Reading a four-stranded binder against ACR, one substitution at a time

The target is ACR, and the binder is a small designed protein of 94 residues. Every structure and every effect below is a model's output: plausible, but untested at the bench.

Target, ACR: MRTWRDGDGTLTVDTKSEAEPGARAREVPLRIAASYRARTKGLLGRDGIEGAMMLTPCGSVHTFRMRFPIDVAYLDRKFRVLAVTTMKPGRLGLPRLRARHVVEAEAGAMERWGVRPGVRLELKAASATAP
Starting binder: MVKFYFFIVEEEGGKLIVEINVLLPNGSFGLIKVDKKGKIILAAFSKKISKKQKKLIKKMAKDAIKAAKKSKNIKEAKKNVKKVLKKYAKKLEQ

Structure prediction before any mutation:
Amino acid sequence: MRTWRDGDGTLTVDTKSEAEPGARAREVPLRIAASYRARTKGLLGRDGIEGAMMLTPCGSVHTFRMRFPIDVAYLDRKFRVLAVTTMKPGRLGLPRLRARHVVEAEAGAMERWGVRPGVRLELKAASATAP
Amino acid sequence: MVKFYFFIVEEEGGKLIVEINVLLPNGSFGLIKVDKKGKIILAAFSKKISKKQKKLIKKMAKDAIKAAKKSKNIKEAKKNVKKVLKKYAKKLEQ
Repeated sequence: MRTWRDGDGTLTVDTKSEAEPGARAREVPLRIAASYRARTKGLLGRDGIEGAMMLTPCGSVHTFRMRFPIDVAYLDRKFRVLAVTTMKPGRLGLPRLRARHVVEAEAGAMERWGVRPGVRLELKAASATAP
Repeated sequence: MVKFYFFIVEEEGGKLIVEINVLLPNGSFGLIKVDKKGKIILAAFSKKISKKQKKLIKKMAKDAIKAAKKSKNIKEAKKNVKKVLKKYAKKLEQ
């Protein structure tokens, strides 16, 4: 059974379904929040985020005590996007019962990266020291 | 029909938390977290949840953590919490 651990990684957005000549997969720096402490902290205490943060396991998001709006992508077990929403601080998001992972980013980032329902994301942990 | 997604955290030092997401038939929803002492450490609800429904959801969460505490392991805890949630689903359908 695969177990995610806190750390860094890379998010790759699969854009093969787009019919753009010369379109390339977009790679985004990724932070992985897998422990309960990391998932609870999330982006609290920050004024922004570069790249993306994945929370796993996760199926719902709230933005209480956050300082900035975020984009949220809800992913199923196979990392396909179920929904994307933008959340202002101080909100409770609609839970997605099929979601197993959540990816958070700067508001507007998901659109720029082509992250939308049906798209598959590839999430790789960096070649870091595994426990 | 009332739907749930819940999550049980069991970590070193005896930490035990039950986190429950509730989706009601009218599209309203809530998130509630309860610790092993029965304390509600977070309760957040969308706009159209009645006072009666909020009270039921809080009671449900307290019963869910009790069921998790009495369980031998995480697999049994998930099964027992699910039974509690199913019981309250009938009361929450309004």

The starting binder lays four strands against a target surface made mostly of loops. Strand 1 does much of the work. Binder K3 lies along target L97, Y5 covers G59, F7 covers P57 and V9 rests on Y36, while the side chain of E11 hydrogen-bonds to the backbone of target Y36. On strand 2, binder I17 also meets Y36, and N21 hydrogen-bonds to target S60 while touching P95. On strand 3, binder F29 spreads over target L92, G93, L94 and P95, and L31 adds to the cover on L92. On strand 4, binder A44 sits against target F64 and L92. The surface is therefore largely greasy, with a few polar partners.

Each candidate below carries one or more substitutions and is compared with the reference, the best design so far. A candidate that ranks better becomes the new reference. Try to guess each answer before reading it.

What happens if strand 1 gains an aromatic ring and strand 3 loses one, in E11F/F29V?

Prediction: the candidate ranks worse, so the starting design remains the reference. There, binder E11 hydrogen-bonds to the backbone of target Y36, and F29 covers L92 through P95. The model places neither new side chain reliably. A likely reason is that phenylalanine cannot replace the hydrogen bond of E11, while valine offers less surface than F29 did.

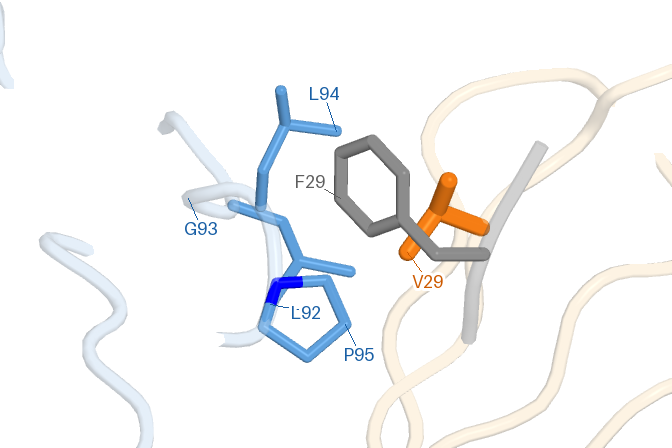
F29V in close-up, with the old side chain gray, the new one orange and target residues L92, G93, L94 and P95 blue. Only one of the repeated predictions is pictured each time, with dashes for its possible hydrogen bonds; the text goes by what most predictions agree on, which may be fewer bonds.

Can binder V9 become larger while N21 takes on a positive charge, in V9F/N21R?

Prediction: this pair is expected to reduce affinity, and the reference is unchanged. V9 rests on target Y36; N21 hydrogen-bonds to S60 and touches P95. Neither replacement settles into a dependable position. Both are bulkier than what they replace, which may be hard to fit at these contacts.

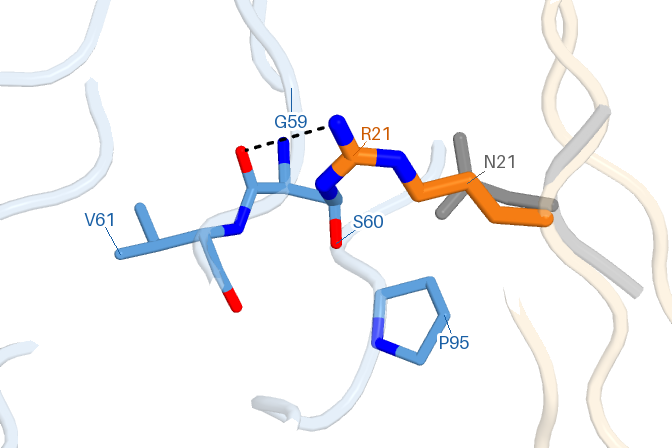
N21R in close-up, with target residues G59, S60, V61 and P95.

How does the reference respond to F4L/E11K/L31I, two greasy swaps and a reversal of charge?

Prediction: the trio is computed to be unfavorable and is set aside. Binder F4 only grazes target L97, L31 covers L92, and E11 holds the backbone of Y36. None of the three new side chains is placed with confidence. Lysine reverses the charge of E11, a plausible source of trouble, though the three effects cannot be separated.

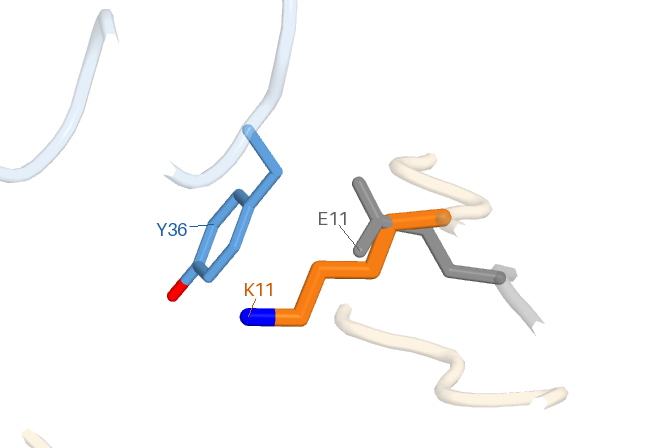
E11K in close-up, beside target residue Y36.

Is a longer amide at position 21 acceptable alongside an arginine on strand 4, in N21Q/A44R?

Prediction: the combination is predicted to be deleterious, and the reference stands. N21 bonds to target S60 and touches P95, while the small A44 nestles against F64 and L92. The model gives no trustworthy position for Q21 or R44. Arginine is large and charged, so it probably suits a greasy neighborhood poorly.

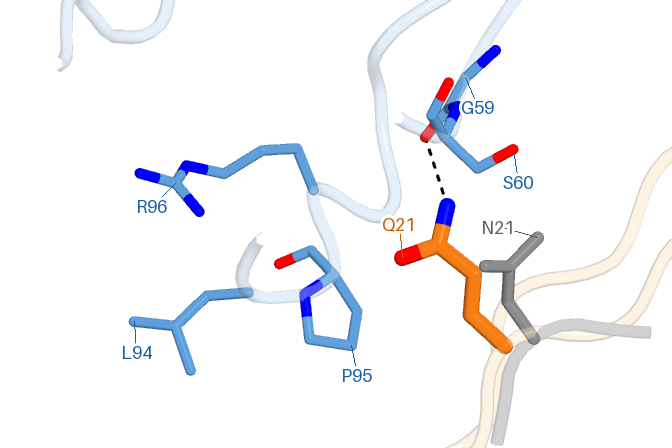
N21Q in close-up, with target residues G59, S60, L94, P95 and R96.

Could strand 3 manage with a smaller, more polar residue next to a bulkier one, in F29T/G30I?

Prediction: it ranks worse, and the reference does not move. F29 covers target L92, G93, L94 and P95, and its neighbor G30 just reaches L92. Neither substitute is placed reliably. Threonine presents less greasy surface than phenylalanine, which may matter here, but G30I could equally be to blame.

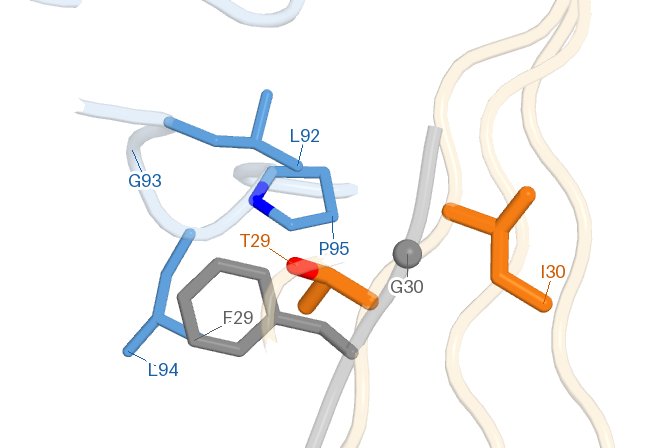
F29T and G30I in close-up, with target residues L92, G93, L94 and P95.

What does the single substitution Y5L do near the start of strand 1?

Prediction: it ranks far better and becomes the new reference. Y5 touches target G59; L5 keeps that contact and adds L97. Elsewhere, binder F7 reaches R100, E11 touches S35, and E19 forms a salt bridge with R39, while V9 gives up Y36. With only one substitution made, the gain belongs to Y5L. Leucine's wholly greasy side chain plausibly suits L97 better than tyrosine, which carries a polar hydroxyl.

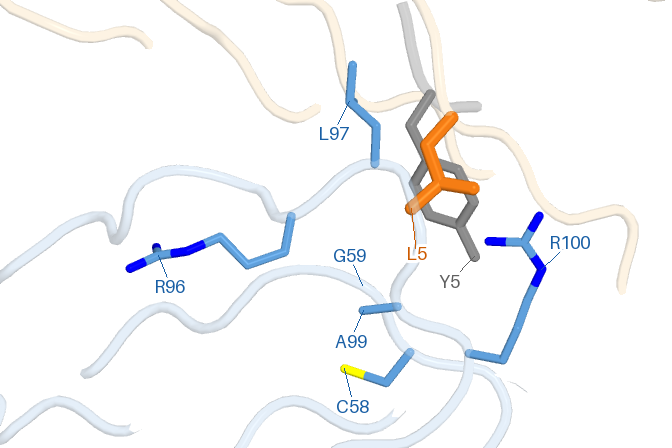
Y5L in close-up, with target residues C58, G59, R96, L97, A99 and R100.

With L5 in place, what if the large ring on strand 3 shrinks and a nearby lysine becomes histidine, in F29A/K33H?

Prediction: the pair is expected to enhance affinity and is carried forward. A29 keeps only light contact with target L92 and P95, far less than F29 had. H33, however, hydrogen-bonds to Y36 and lies against it, where K33 made only slight contact. Binder E19 also meets Y36, while A44 loses F64. Histidine's polar, aromatic ring is a reasonable match for tyrosine, but the pair was not split.

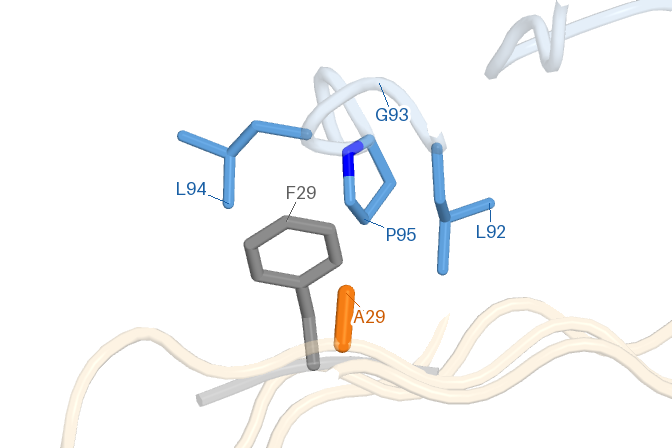
F29A in close-up, with target residues L92, G93, L94 and P95.

Does exchanging two greasy residues for other greasy ones, in L31F/I41L, help the new reference?

Prediction: it ranks far worse, and the reference is kept. L31 covers target L92, whereas F31 turns up against H62. L41 still meets Y36, as I41 did. The whole binder shifts: L5 trades G59 for P95, F7 loses P57 and C58, and F6 takes up C58 and G59. The displaced strand 1 may explain the drop, but which substitution causes it is unclear.

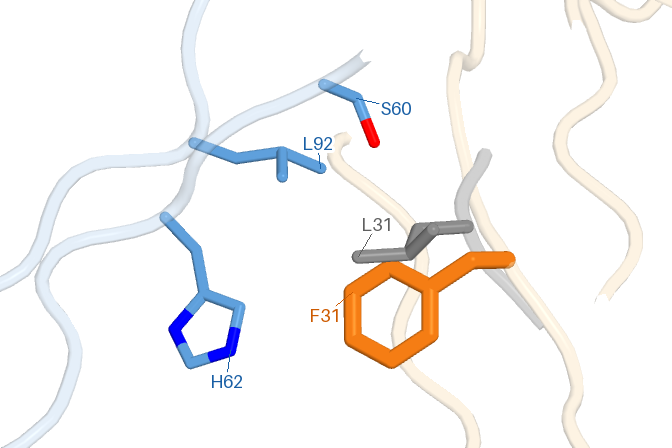
L31F, from the candidate that also carries I41L, with target residues S60, H62 and L92.

What if L31F returns in different company, as K15L/L31F/K78R?

Prediction: this time the candidate ranks better and becomes the reference. F31 now touches both target H62 and L92, where L31 met L92 alone. L15 makes slight contact with Y36, R78 has no steady target contact, and A44 regains F64. The broad ring of F31 may bridge its two neighbors well, though credit is shared among three substitutions. L31F is evidently not harmful in every setting.

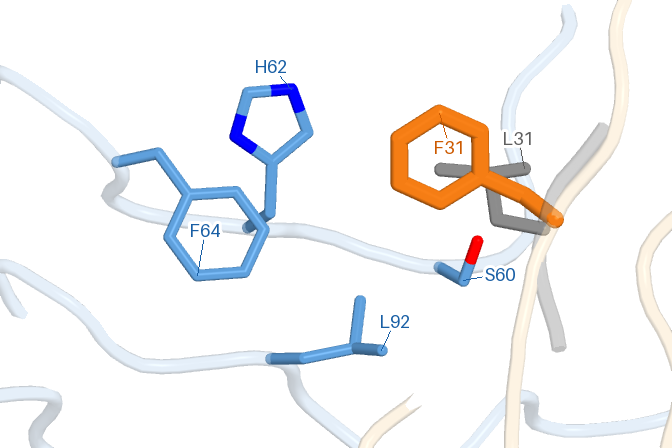
L31F, from the candidate with K15L and K78R, beside target residues S60, H62, F64 and L92.

Can a loop residue do more, with a helix residue trimmed at the same time, in S46M/M60A?

Prediction: the pair is computed to be favorable and moves forward as the reference. S46 merely brushes target L92; M46 lies against both L92 and L94. Position 60, on helix 1, has no steady target contact before or after, and A44 loses F64 again. A long, greasy methionine suits two leucines, so M46 is the likelier contributor, but this remains an inference.

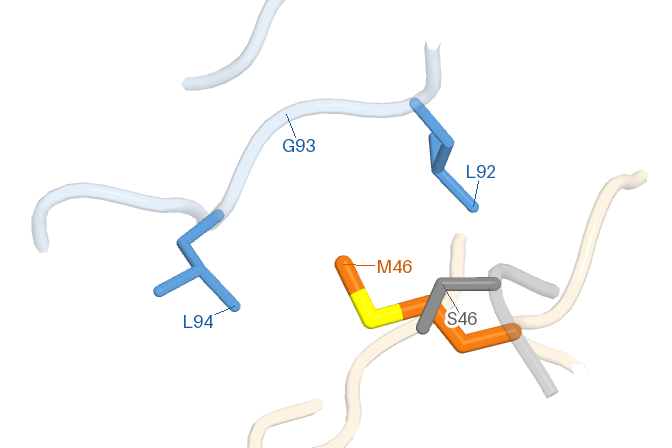
S46M in close-up, with target residues L92, G93 and L94.

Would F7I/V22L/L42N, which touches three strands, be tolerated?

Prediction: it ranks far worse, leaving the reference in place. F7 covers target P57 and C58; I7 keeps only P57. L22 grazes P95 just as V22 did, while N42 loses the light contacts of L42 with Y36 and T40. Binder L23 gains P95 and A44 gains F64, yet these do not rescue the candidate. Losing the ring at position 7 may contribute.

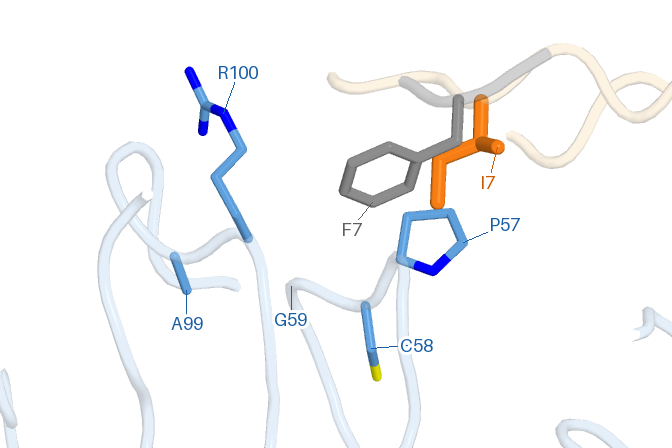
F7I in close-up, with target residues P57, C58, G59, A99 and R100.

What follows from rewriting strand 1 with L5R/F7V/E11D?

Prediction: the trio is predicted to be strongly deleterious, and the reference holds. It disturbs three contact points at once: L5 on target G59 and L97, F7 on P57 and C58, and E11, which touches S35 and bonds to the backbone of Y36. No replacement has a dependable position. Placing a charged arginine where leucine meets L97 is a probable cost, though not an isolated one.

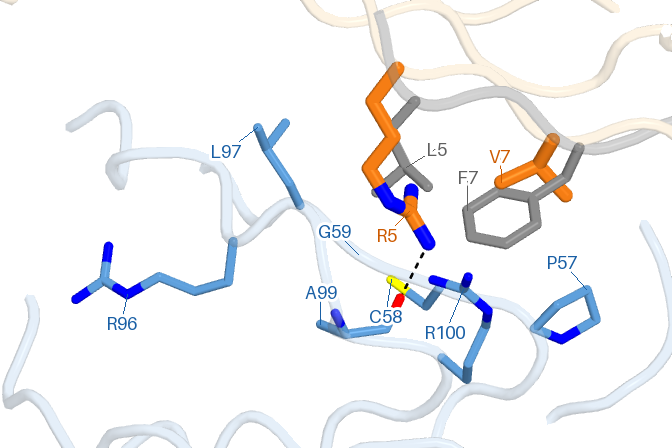
L5R and F7V in close-up, with target residues P57, C58, G59, R96, L97, A99 and R100.

Do two added hydroxyl groups, in F4Y/F31Y, improve the fit?

Prediction: no, the candidate ranks far worse and is dropped. Y4 grazes target L97 as F4 did. Y31 appears busier than F31, touching S60, L92, G93 and P95 and hydrogen-bonding to the backbone of G93, but it gives up H62. The binder shifts, and L5 loses G59, E11 loses S35 and I17 loses Y36, although F7 gains G59 and R100 and V18 gains R39. New contacts evidently do not guarantee a better rank.

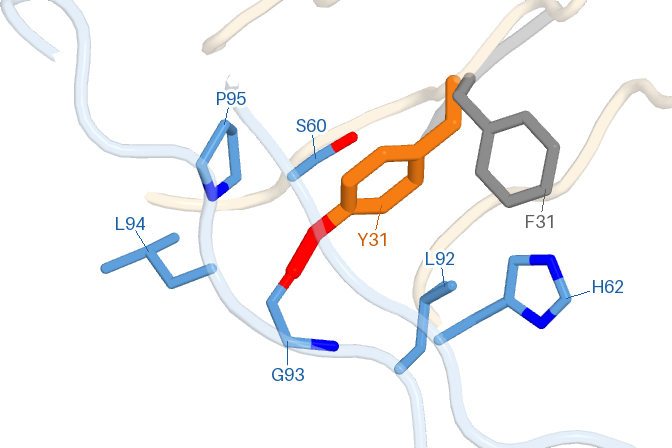
F31Y in close-up, with target residues S60, H62, L92, G93, L94 and P95.

What does F7G, a lone substitution in the middle of strand 1, reveal?

Prediction: it is expected to reduce affinity greatly, so the reference stays. F7 covers target P57 and C58, and the model has no reliable placement for the glycine variant. Because nothing else changes, the loss belongs to this position. Glycine has no side chain with which to cover those residues, which is the simplest explanation.

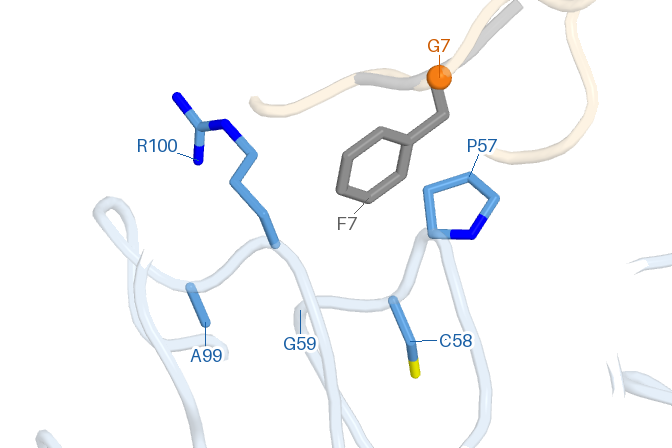
F7G laid onto the earlier design's pose, with target residues P57, C58, G59, A99 and R100.

Could a larger ring at position 42 compensate for a polar residue at position 45, in L42F/F45Q?

Prediction: the pair is computed to be highly unfavorable, and the reference remains. L42 lightly touches target Y36 and T40; F42 instead lies against H62 and F64. Q45 brushes L92 much as F45 did. The binder moves, and Y36 loses both I17 and E19, while E11 leaves S35. F7 gains G59 and R100, and V9 gains P57. The bulkier F42 may force this shift, but the pair is not separated.

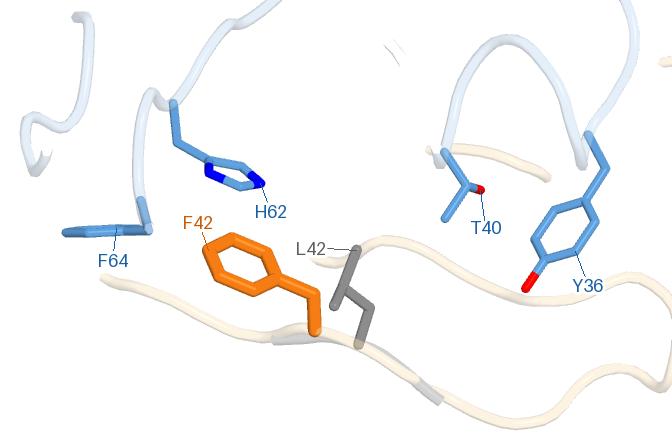
L42F in close-up, with target residues Y36, T40, H62 and F64.

What if an acid is shortened while strand 4 gains bulk and a hydroxyl, in E19D/A44F/F45Y?

Prediction: it ranks far worse, with no change of reference. E19 touches target Y36 and forms a salt bridge with R39; A44 makes light contact with F64 and L92, and F45 with L92. None of the new side chains is placed confidently. Aspartate keeps the charge but is shorter, so it may reach R39 less well; the bulk of F44 is another candidate cause.

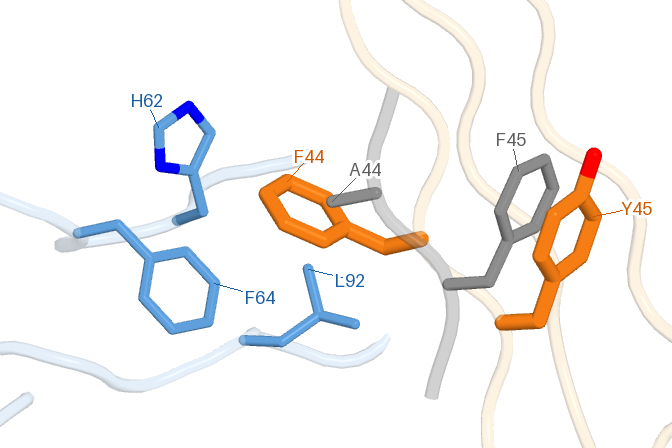
A44F and F45Y in close-up, with target residues H62, F64 and L92.

Does trimming two neighboring strand 1 contacts together, in L5A/F7G, cost anything?

Prediction: yes, it ranks worse, and the reference is retained. A5 keeps target L97 but loses G59, and G7 barely reaches P57. As the binder shifts, V9 gains P57, V18 gains R39 and E19 gains C58, while E11 leaves S35 and both I17 and E19 leave Y36. Less greasy surface is a fair explanation for the loss. The contacts do not explain why this drop is milder than that of F7G alone.

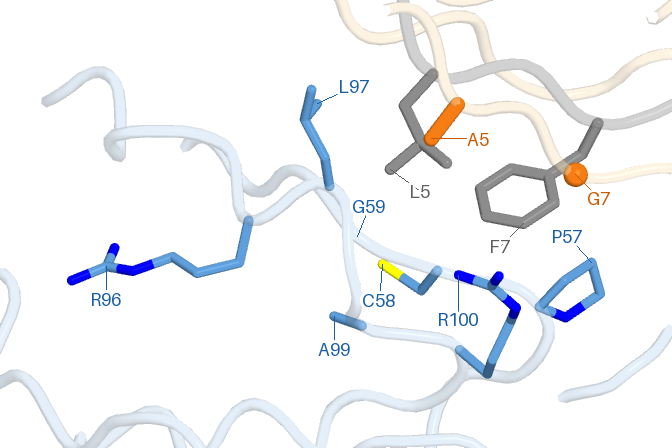
L5A and F7G in close-up, with target residues P57, C58, G59, R96, L97, A99 and R100.

Can arginine serve at both edges of the contact surface, in K3R/A44R?

Prediction: the pair ranks far worse, and the reference is not replaced. K3 lies along target L97, and A44 lightly touches F64 and L92. Neither arginine has a trustworthy position. K3R preserves the positive charge, whereas A44R adds both charge and bulk beside greasy residues, so A44R is the more suspect, without proof.

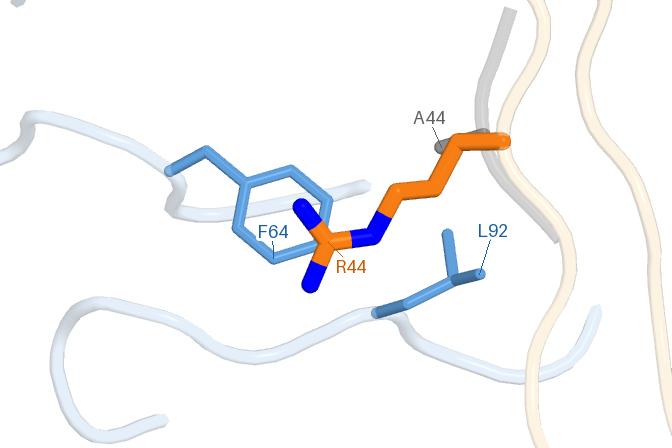
A44R laid onto the earlier design's pose, with target residues F64 and L92.

The best design overall is therefore the reference that emerged from S46M/M60A. It also carries Y5L, F29A/K33H and K15L/L31F/K78R, and it ranks far better than the starting binder.

Best binder: MVKFLFFIVEEEGGLLIVEINVLLPNGSAGFIHVDKKGKIILAAFMKKISKKQKKLIKKAAKDAIKAAKKSKNIKEARKNVKKVLKKYAKKLEQ

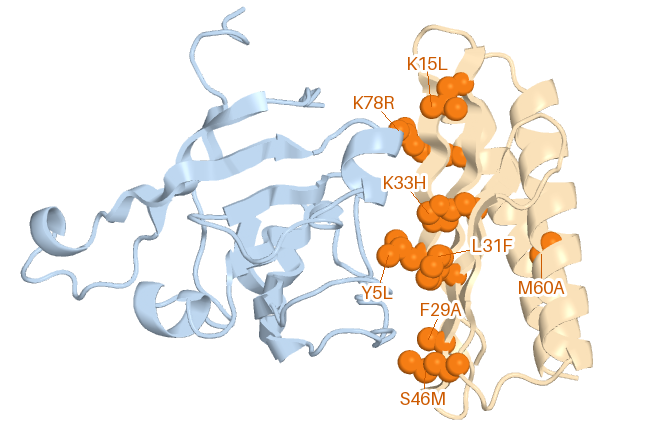
The whole final complex, with the target pale blue, the binder pale orange and the side chains that differ from the start shown as orange spheres.

What does this target want from a binder? The predictions favor a greasy strand 1 above all. Leucine at position 5, over target G59 and L97, has the clearest support, since Y5L alone brings a large gain; arginine and alanine there appear only in losing combinations. Phenylalanine at position 7, over P57 and C58, is the other firm lesson: glycine alone is very costly, and isoleucine and valine fare badly in mixed candidates.

Around target Y36 and R39, the predictions favor acids and a polar ring. Glutamate at position 11 is worth keeping, because phenylalanine, lysine and aspartate all occur in losing candidates. The same caution applies to E19, where aspartate was tried only in company. H33 looks useful against Y36, but it arrived with F29A.

Near target S60, H62 and the L92 to P95 stretch, N21 is best left alone, as both arginine and glutamine lost in combination. F31 and M46 offer greasy cover, though neither was tested by itself, and F31 also appears in a losing candidate. Alanine at position 29 succeeded alongside K33H, while valine and threonine failed earlier with other partners, so its own merit is uncertain.

As for what to avoid, the predictions disfavor bulk or charge at position 44, where arginine lost twice and phenylalanine once, always in company. They also counsel against judging a design by new contacts alone: several candidates gained contacts while the binder shifted, and still ranked lower.